# Tuning a helical minibinder against a Hymenobacter protein

The starting design is a 71-residue helical minibinder that rests its first two helices against a T9SS type A sorting domain-containing protein from Hymenobacter. The target shown may be just one domain of that protein.

Target: MAISVVLTGPAAHAQEPPPLAEVSVYPNPAHIRATVQVPAVAGATRATITLTDAQGTVVFEQPVSLTEAGGTAEVPLLGRTPGLYRVQVQAGDQRVARPLKVE

Starting design: SSSENLAAYLSRLSNAEFTEARFKKLARIIRDDARNNLRQPGLSEAQKRKFRAEFRENMTILREAYRRAQQ

The two are predicted to dock like this:
């Protein structure tokens, strides 16, 4: 009987690439709201979502709780001037930005 | 969800802010959102039904909020 090779578990735990590279924002373009999916970030239990308009003004800011599964936030868009916005996500020492077209 | 976001936005409008012009603008936005969603390629019939139901729900929420504001 071949005993399975057990290099199990602990030594195989992933050490990850820059996790905020996997942030996604959808739909894009958006009309009513956008969803921001934030991946897990080692050592971070919160992320900060900001929405910046075309003039560089922050018009929305919200914390989101992060677990080992990451986190999700909704960005409200009703009442905002249509145009190109930026969604910024900061968690720990990492920060990314994604374009968001509001129609 | 879009209906939760719509309801939250409407709760912040005063009766004076909820003009007929505002109602028409919001109705157009709701229709445009639904059209945008339904134009996606590859939707299943269940996904189409969900987007149409969402449209109807949003319009119901909007109409009821506007009617209450007229009282």
């Amino acid at each position: 009987m071949a005993i399975s090779v057990v290099l199990t578990g602990p030594a195989a735990h992933a050490q990850e690439p820059p996790p905020l590279a996997e942030v996604s924002v959808y739909p894009n373009p958006a009309h009513i709201r956008a969803t921001v999916q934030v991946p897990a970030v080692a050592g971070a239990t919160r992320a900060t979502i900001t929405l910046t308009d075309a003039q560089g003004t922050v018009v929305f800011e919200q914390p989101v709780s992060l677990t080992e599964a990451g986190g999700t936030a909704e960005v409200p868009l009703l009442g905002r001037t249509p145009g190109l916005y930026r969604v910024q996500v900061q968690a720990g020492d990492q920060r990314v930005a994604r374009p968001l077209k509001v129609e | 969800s879009s209906s939760e976001n719509l309801a939250a936005y409407l709760s912040r409008l005063s009766n004076a802010e909820f003009t007929e012009a505002r109602f028409k603008k919001l109705a157009r936005i709701i229709r445009d959102d639904a059209r945008n969603n339904l134009r996606q390629p590859g939707l299943s019939e269940a996904q189409k039904r969900k987007f149409r139901a969402e449209f109807r729900e949003n319009m119901t929420i909007l109409r009821e909020a506007y009617r209450r504001a007229q009282q």

On the binder's first helix, S2 lies against target I32, N5 against R33, and L6 and Y9 against L78, with Y9 also reaching G79. N5 and the backbone of S1 hydrogen-bond to target E74, which has the binder's like-charged E4 nearby. On the second helix, I29 meets target L78, while D32, D33 and N36 gather around H31, and D33 also touches I32.

Every structure and outcome here comes from a prediction model, and none is a lab measurement. Each variant makes one replacement in the current lead, the best design so far, and is compared with it.

## 1. What does D32Y do on the second helix?

D32Y ranks far worse. The binder's aspartate sits against target H31, and with tyrosine the model finds no reliable pose. The ring may be too bulky, or the negative charge may be missed beside the histidine.

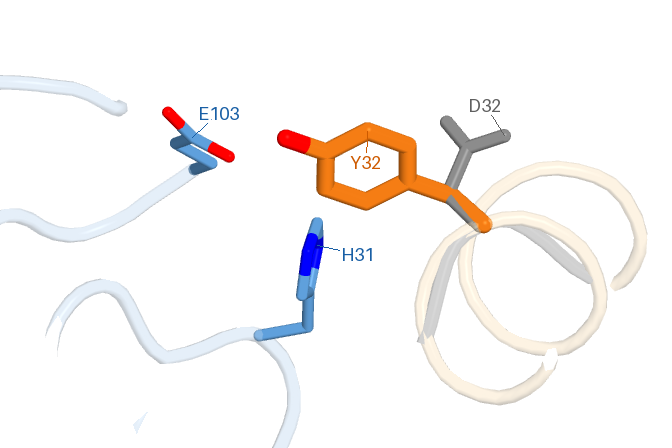
D32Y overlaid on the earlier pose near target H31 and E103, with the old side chain gray, the new one orange and target residues blue. Dashes in these pictures mark polar contacts in a single prediction; only those that persist from model to model count as bonds in the text.

## 2. How does L26E fare?

The modelled interaction gets much weaker with L26E. The binder's leucine only grazes target L78, yet the glutamate variant has no convincing placement. A charge probably suits this greasy spot poorly, and it could also disturb the binder's own packing.

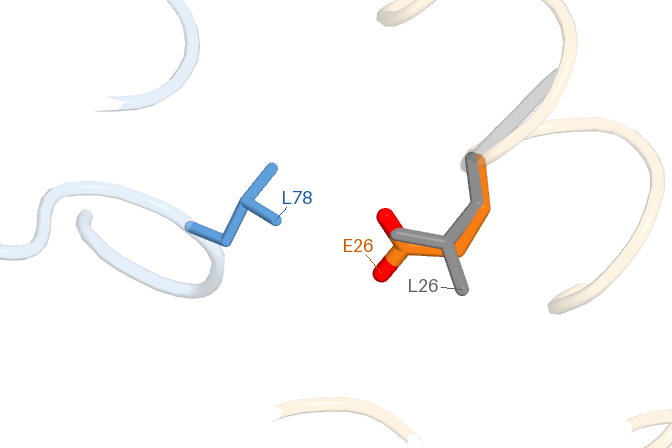
L26E overlaid on the earlier pose, beside target L78.

## 3. What happens when D33N swaps an acid for an amide?

D33N is far less likely to bind, by the model. The binder's aspartate nestles against target H31 and I32, whereas asparagine yields no dependable pose. The two are nearly the same size, which points to charge or hydrogen-bonding pattern as the cause.

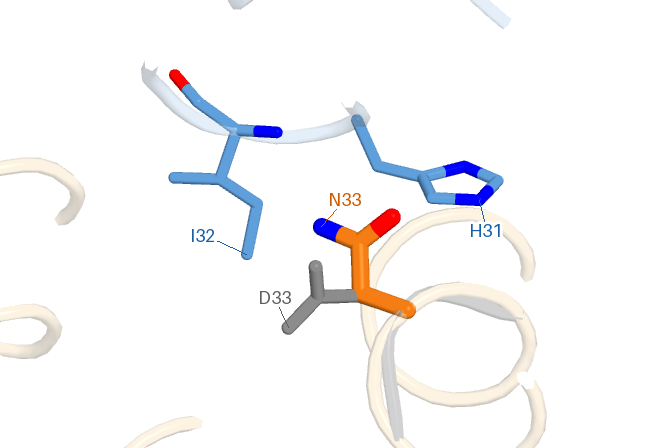
D33N overlaid on the earlier pose, with target H31 and I32.

## 4. What does N5V change on the first helix?

N5V ranks better and becomes the current lead. Valine gives up the hydrogen bond to target E74, keeps touching R33, and adds I32 and P76. A nonpolar side chain plausibly suits those two nonpolar neighbors.

Elsewhere, binder S2 reaches target R33, and L26 settles onto L78 as L6 leaves it. Binder N36 trades its packing on H31 for a hydrogen bond.

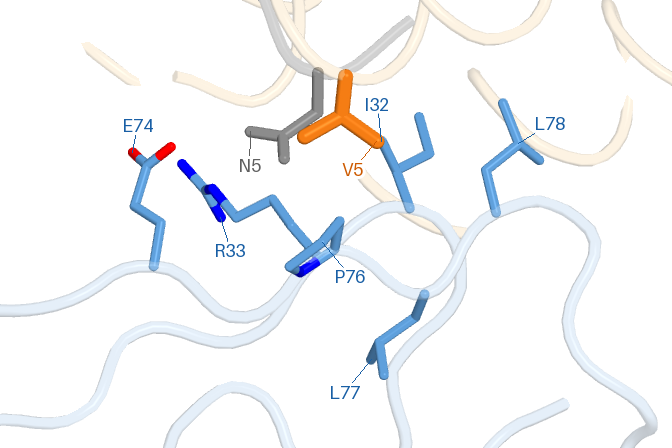
N5V among target I32, R33, E74, P76 and L78.

## 5. Does the extra bulk of A34L matter?

A34L ranks about the same, so the current lead stays. Neither side chain makes lasting contact with the target. The hydrogen bond from binder N36 to target H31 disappears without an evident cost.

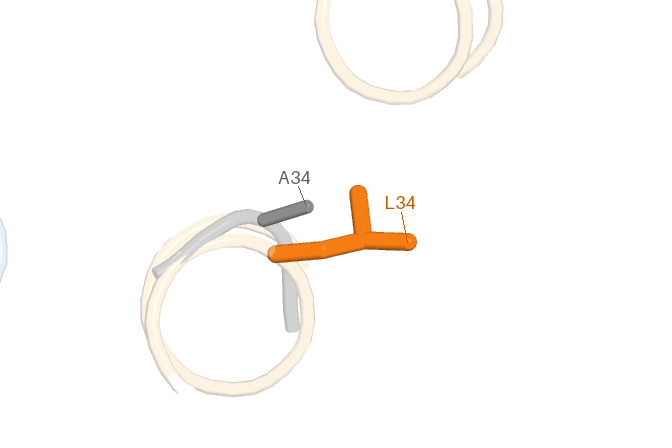
A34L, with no target residue close enough to draw.

## 6. What comes of reversing a charge with E57R?

The modelled interaction is essentially unchanged by E57R, and the replacement is not kept. Neither glutamate nor arginine engages the target steadily from this spot on the third helix, which likely explains the indifference.

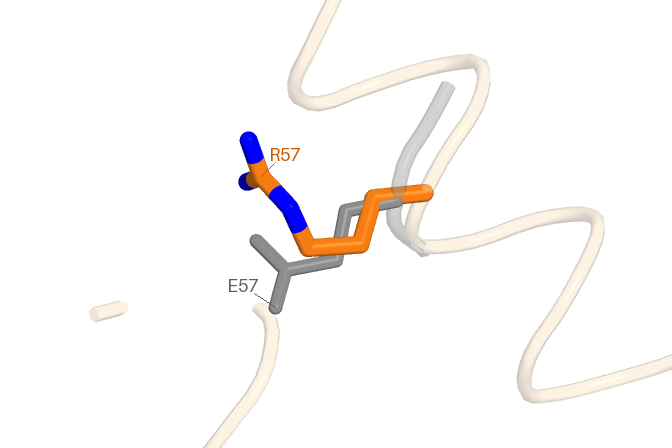
E57R, with no target residue within drawing range.

## 7. What is the effect of a ring at N36F?

N36F ranks far worse. In the current lead, the binder's asparagine hydrogen-bonds to target H31 and the backbone of P29. Phenylalanine can make neither bond and needs more room, either of which could be why the model cannot place this variant with confidence.

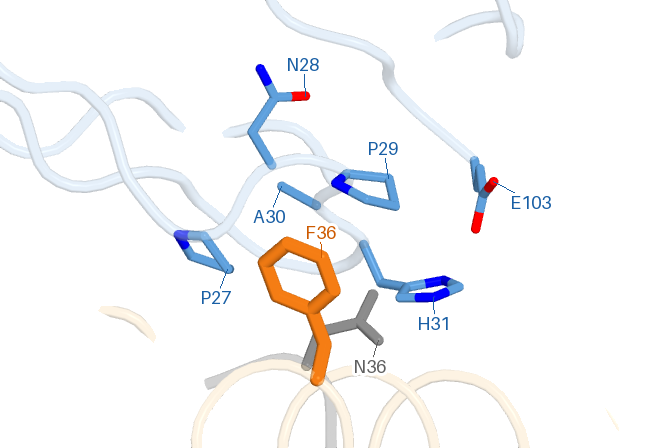
N36F overlaid on the earlier pose, by target P27, P29 and H31.

## 8. How does Q40F play out in a binder loop?

Q40F makes the modelled interaction weaker. Glutamine brushes target Y26 and P27, while phenylalanine packs against Y26 alone. Pairing two aromatic rings looks attractive, and the contacts do not explain the loss.

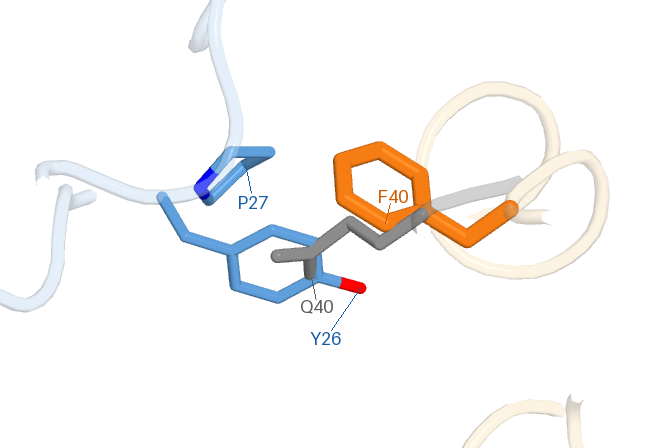
Q40F next to target Y26 and P27.

## 9. What does one hydroxyl do in F51Y?

F51Y is more likely to bind, by the model, and joins N5V in the current lead. Phenylalanine on the third helix has no consistent target contact, but tyrosine just reaches target Y26 and R33. Its polar tip may suit that edge, though such light contact is only a tentative explanation.

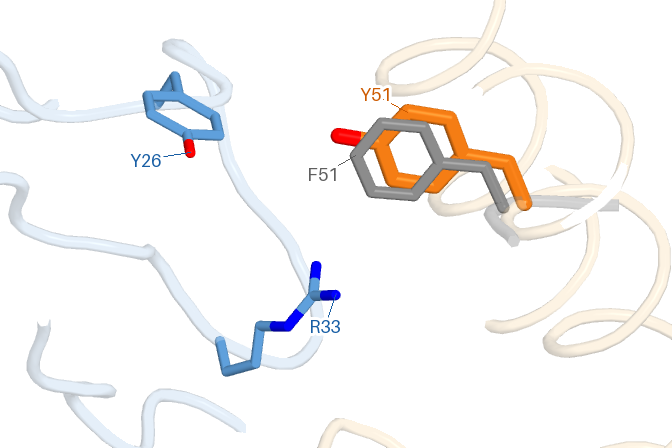
F51Y with target Y26 and R33.

## 10. Does the charge swap K50E register?

K50E leaves the ranking about where it was and is set aside. The binder's lysine sits near the positive target R33. Glutamate removes that pairing of like charges but forms no stable contact of its own, so the repulsion seems to cost little.

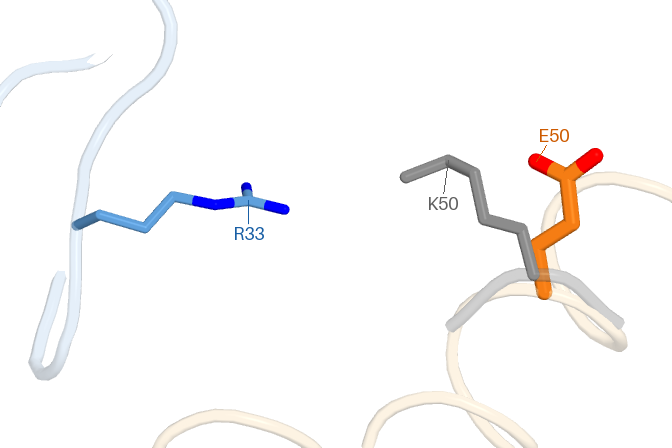
K50E near target R33.

## 11. How does the first helix respond to V5E?

With V5E, the modelled interaction becomes much weaker. Glutamate touches target I32 and P76 just as valine does, and binder N36 even gains contact with P29. The likely problem is chemical: a carboxylate pressed against nonpolar groups loses water without gaining a partner.

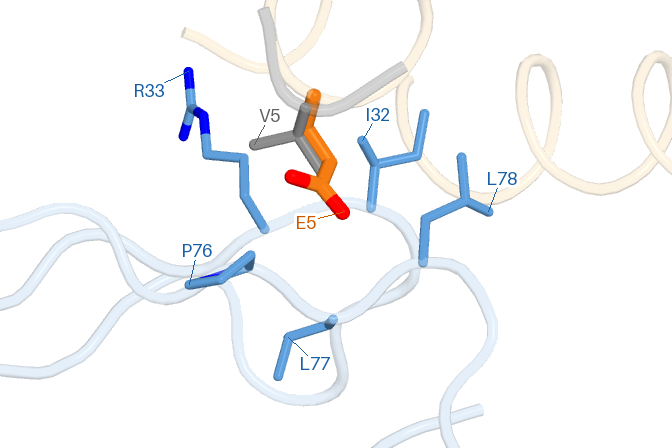
V5E beside target I32, R33, P76 and L78.

## 12. Where does N58Y take the design?

N58Y ranks far worse. Tyrosine on the third helix presses against target I32, which asparagine only skims, and binder S1 loses its backbone hydrogen bond to target E74. The larger ring may nudge the first helix out of its preferred seat.

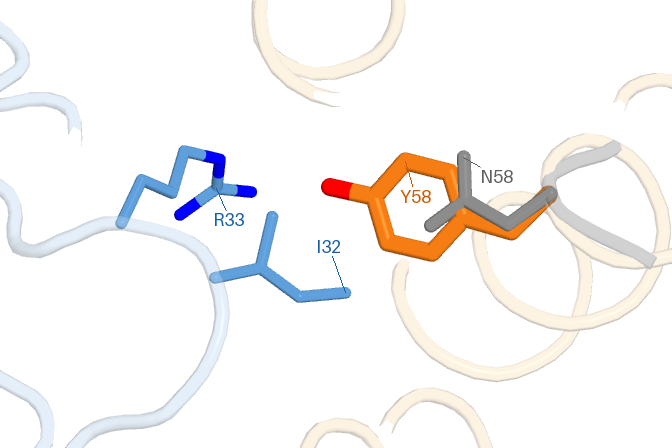
N58Y with target I32 and R33.

## 13. What about a shorter side chain with N36S?

N36S strengthens the modelled interaction and is carried forward alongside N5V and F51Y. Like asparagine in the preceding lead, serine rests on target P27 and hydrogen-bonds to the backbone of P29, but it also bonds to H31. Given the phenylalanine result, a small polar group appears to fit this target loop best.

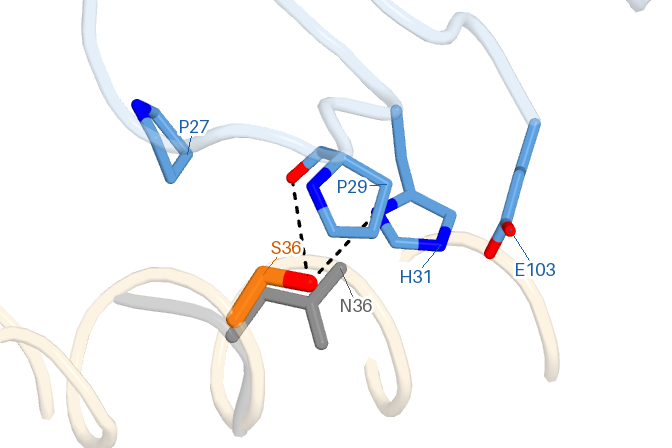
N36S among target P27, P29 and H31.

## 14. What follows from removing a hydroxyl with Y9F?

By the model, Y9F is about as likely to bind as the current lead, which keeps its tyrosine. Both rings lie against target L78 and G79, suggesting that the hydroxyl contributes little.

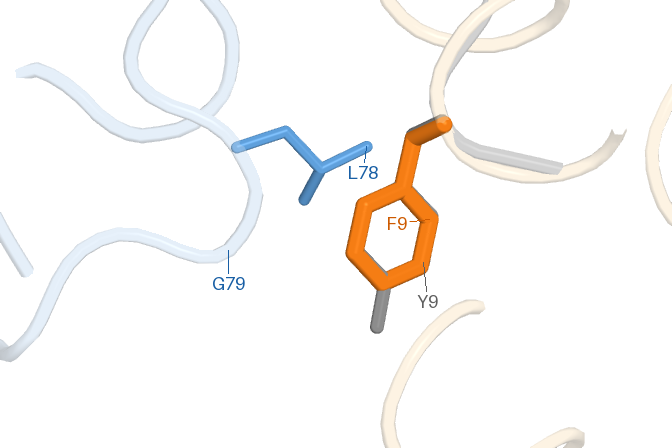
Y9F against target L78 and G79.

## 15. How does D33N behave in the current lead?

D33N again ranks far worse. Here the binder's aspartate hydrogen-bonds to the backbone of target I32 as well as touching H31 and I32, and asparagine once more leaves the pose uncertain. The same result in two backgrounds suggests that the carboxylate itself matters, perhaps as a strong hydrogen-bond acceptor.

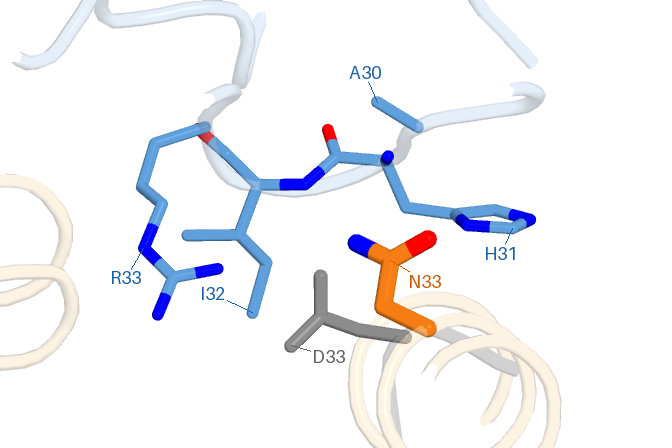
D33N overlaid on the earlier pose, along target A30, H31, I32 and R33.

## 16. What does Y9L do in place of the ring?

The modelled interaction is far weaker with Y9L. Leucine holds neither of tyrosine's contacts with target L78 and G79, the binder shifts position, and its V5 loses target R33. Since phenylalanine is tolerated, this site seems to need a broad, flat ring more than greasiness alone.

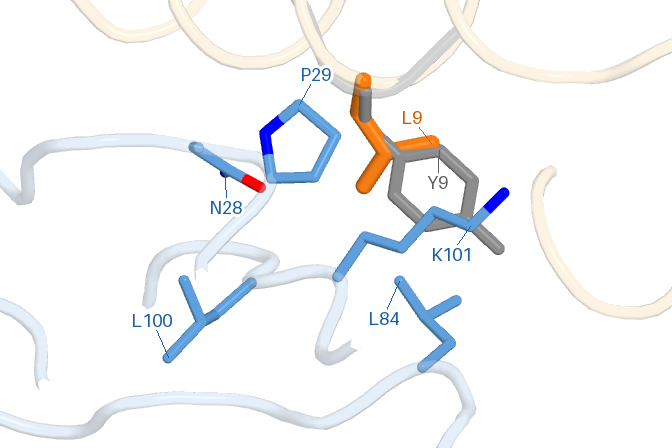
Y9L with the old binder overlaid on the new pose, near target N28, P29, L84, L100 and K101.

## 17. What does V5E do with serine at position 36?

V5E ranks worse here too, and valine stays. Glutamate keeps target I32 and P76 but exchanges R33 for L78, while binder D33 loses its hydrogen bond to the I32 backbone. The drop is smaller than before, but again fits a charge sitting badly in nonpolar surroundings.

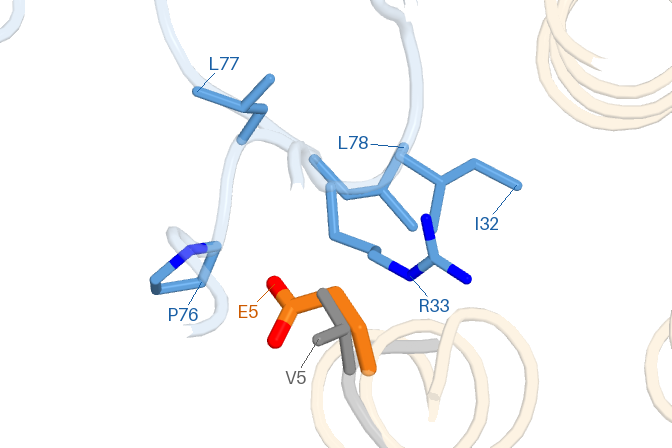
V5E amid target I32, R33, P76 and L78.

## What this target wants from a binder

The best design overall combines N5V, F51Y and N36S. It ranks far better than the start, and the model is confident in its interface.

Final design: SSSEVLAAYLSRLSNAEFTEARFKKLARIIRDDARSNLRQPGLSEAQKRKYRAEFRENMTILREAYRRAQQ

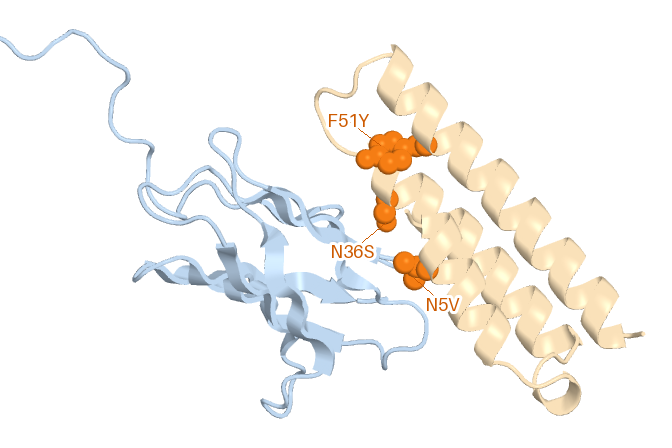
The final complex, with the target pale blue, the binder pale orange and the side chains that differ from the start as orange spheres.

The predictions favor nonpolar cover for target I32, P76, L78 and G79. That means valine at binder position 5, tyrosine or phenylalanine at 9, and leucine at 26, with I29 packing alongside.

Around target P27 to I32, they favor compact polar groups: aspartate at binder positions 32 and 33, and serine at 36. At the edge, tyrosine is preferred to phenylalanine at 51, and glutamine to phenylalanine at 40. Binder S1, S2 and N37 add contacts and E54 forms a salt bridge with target R33, though no variant tests them.

The model disfavors glutamate at binder positions 5 and 26, asparagine at 33, leucine at 9, and aromatic rings at 32, 36, 40 and 58. The replacements tried at 34, 50 and 57, which make no steady target contact, leave predicted binding about the same.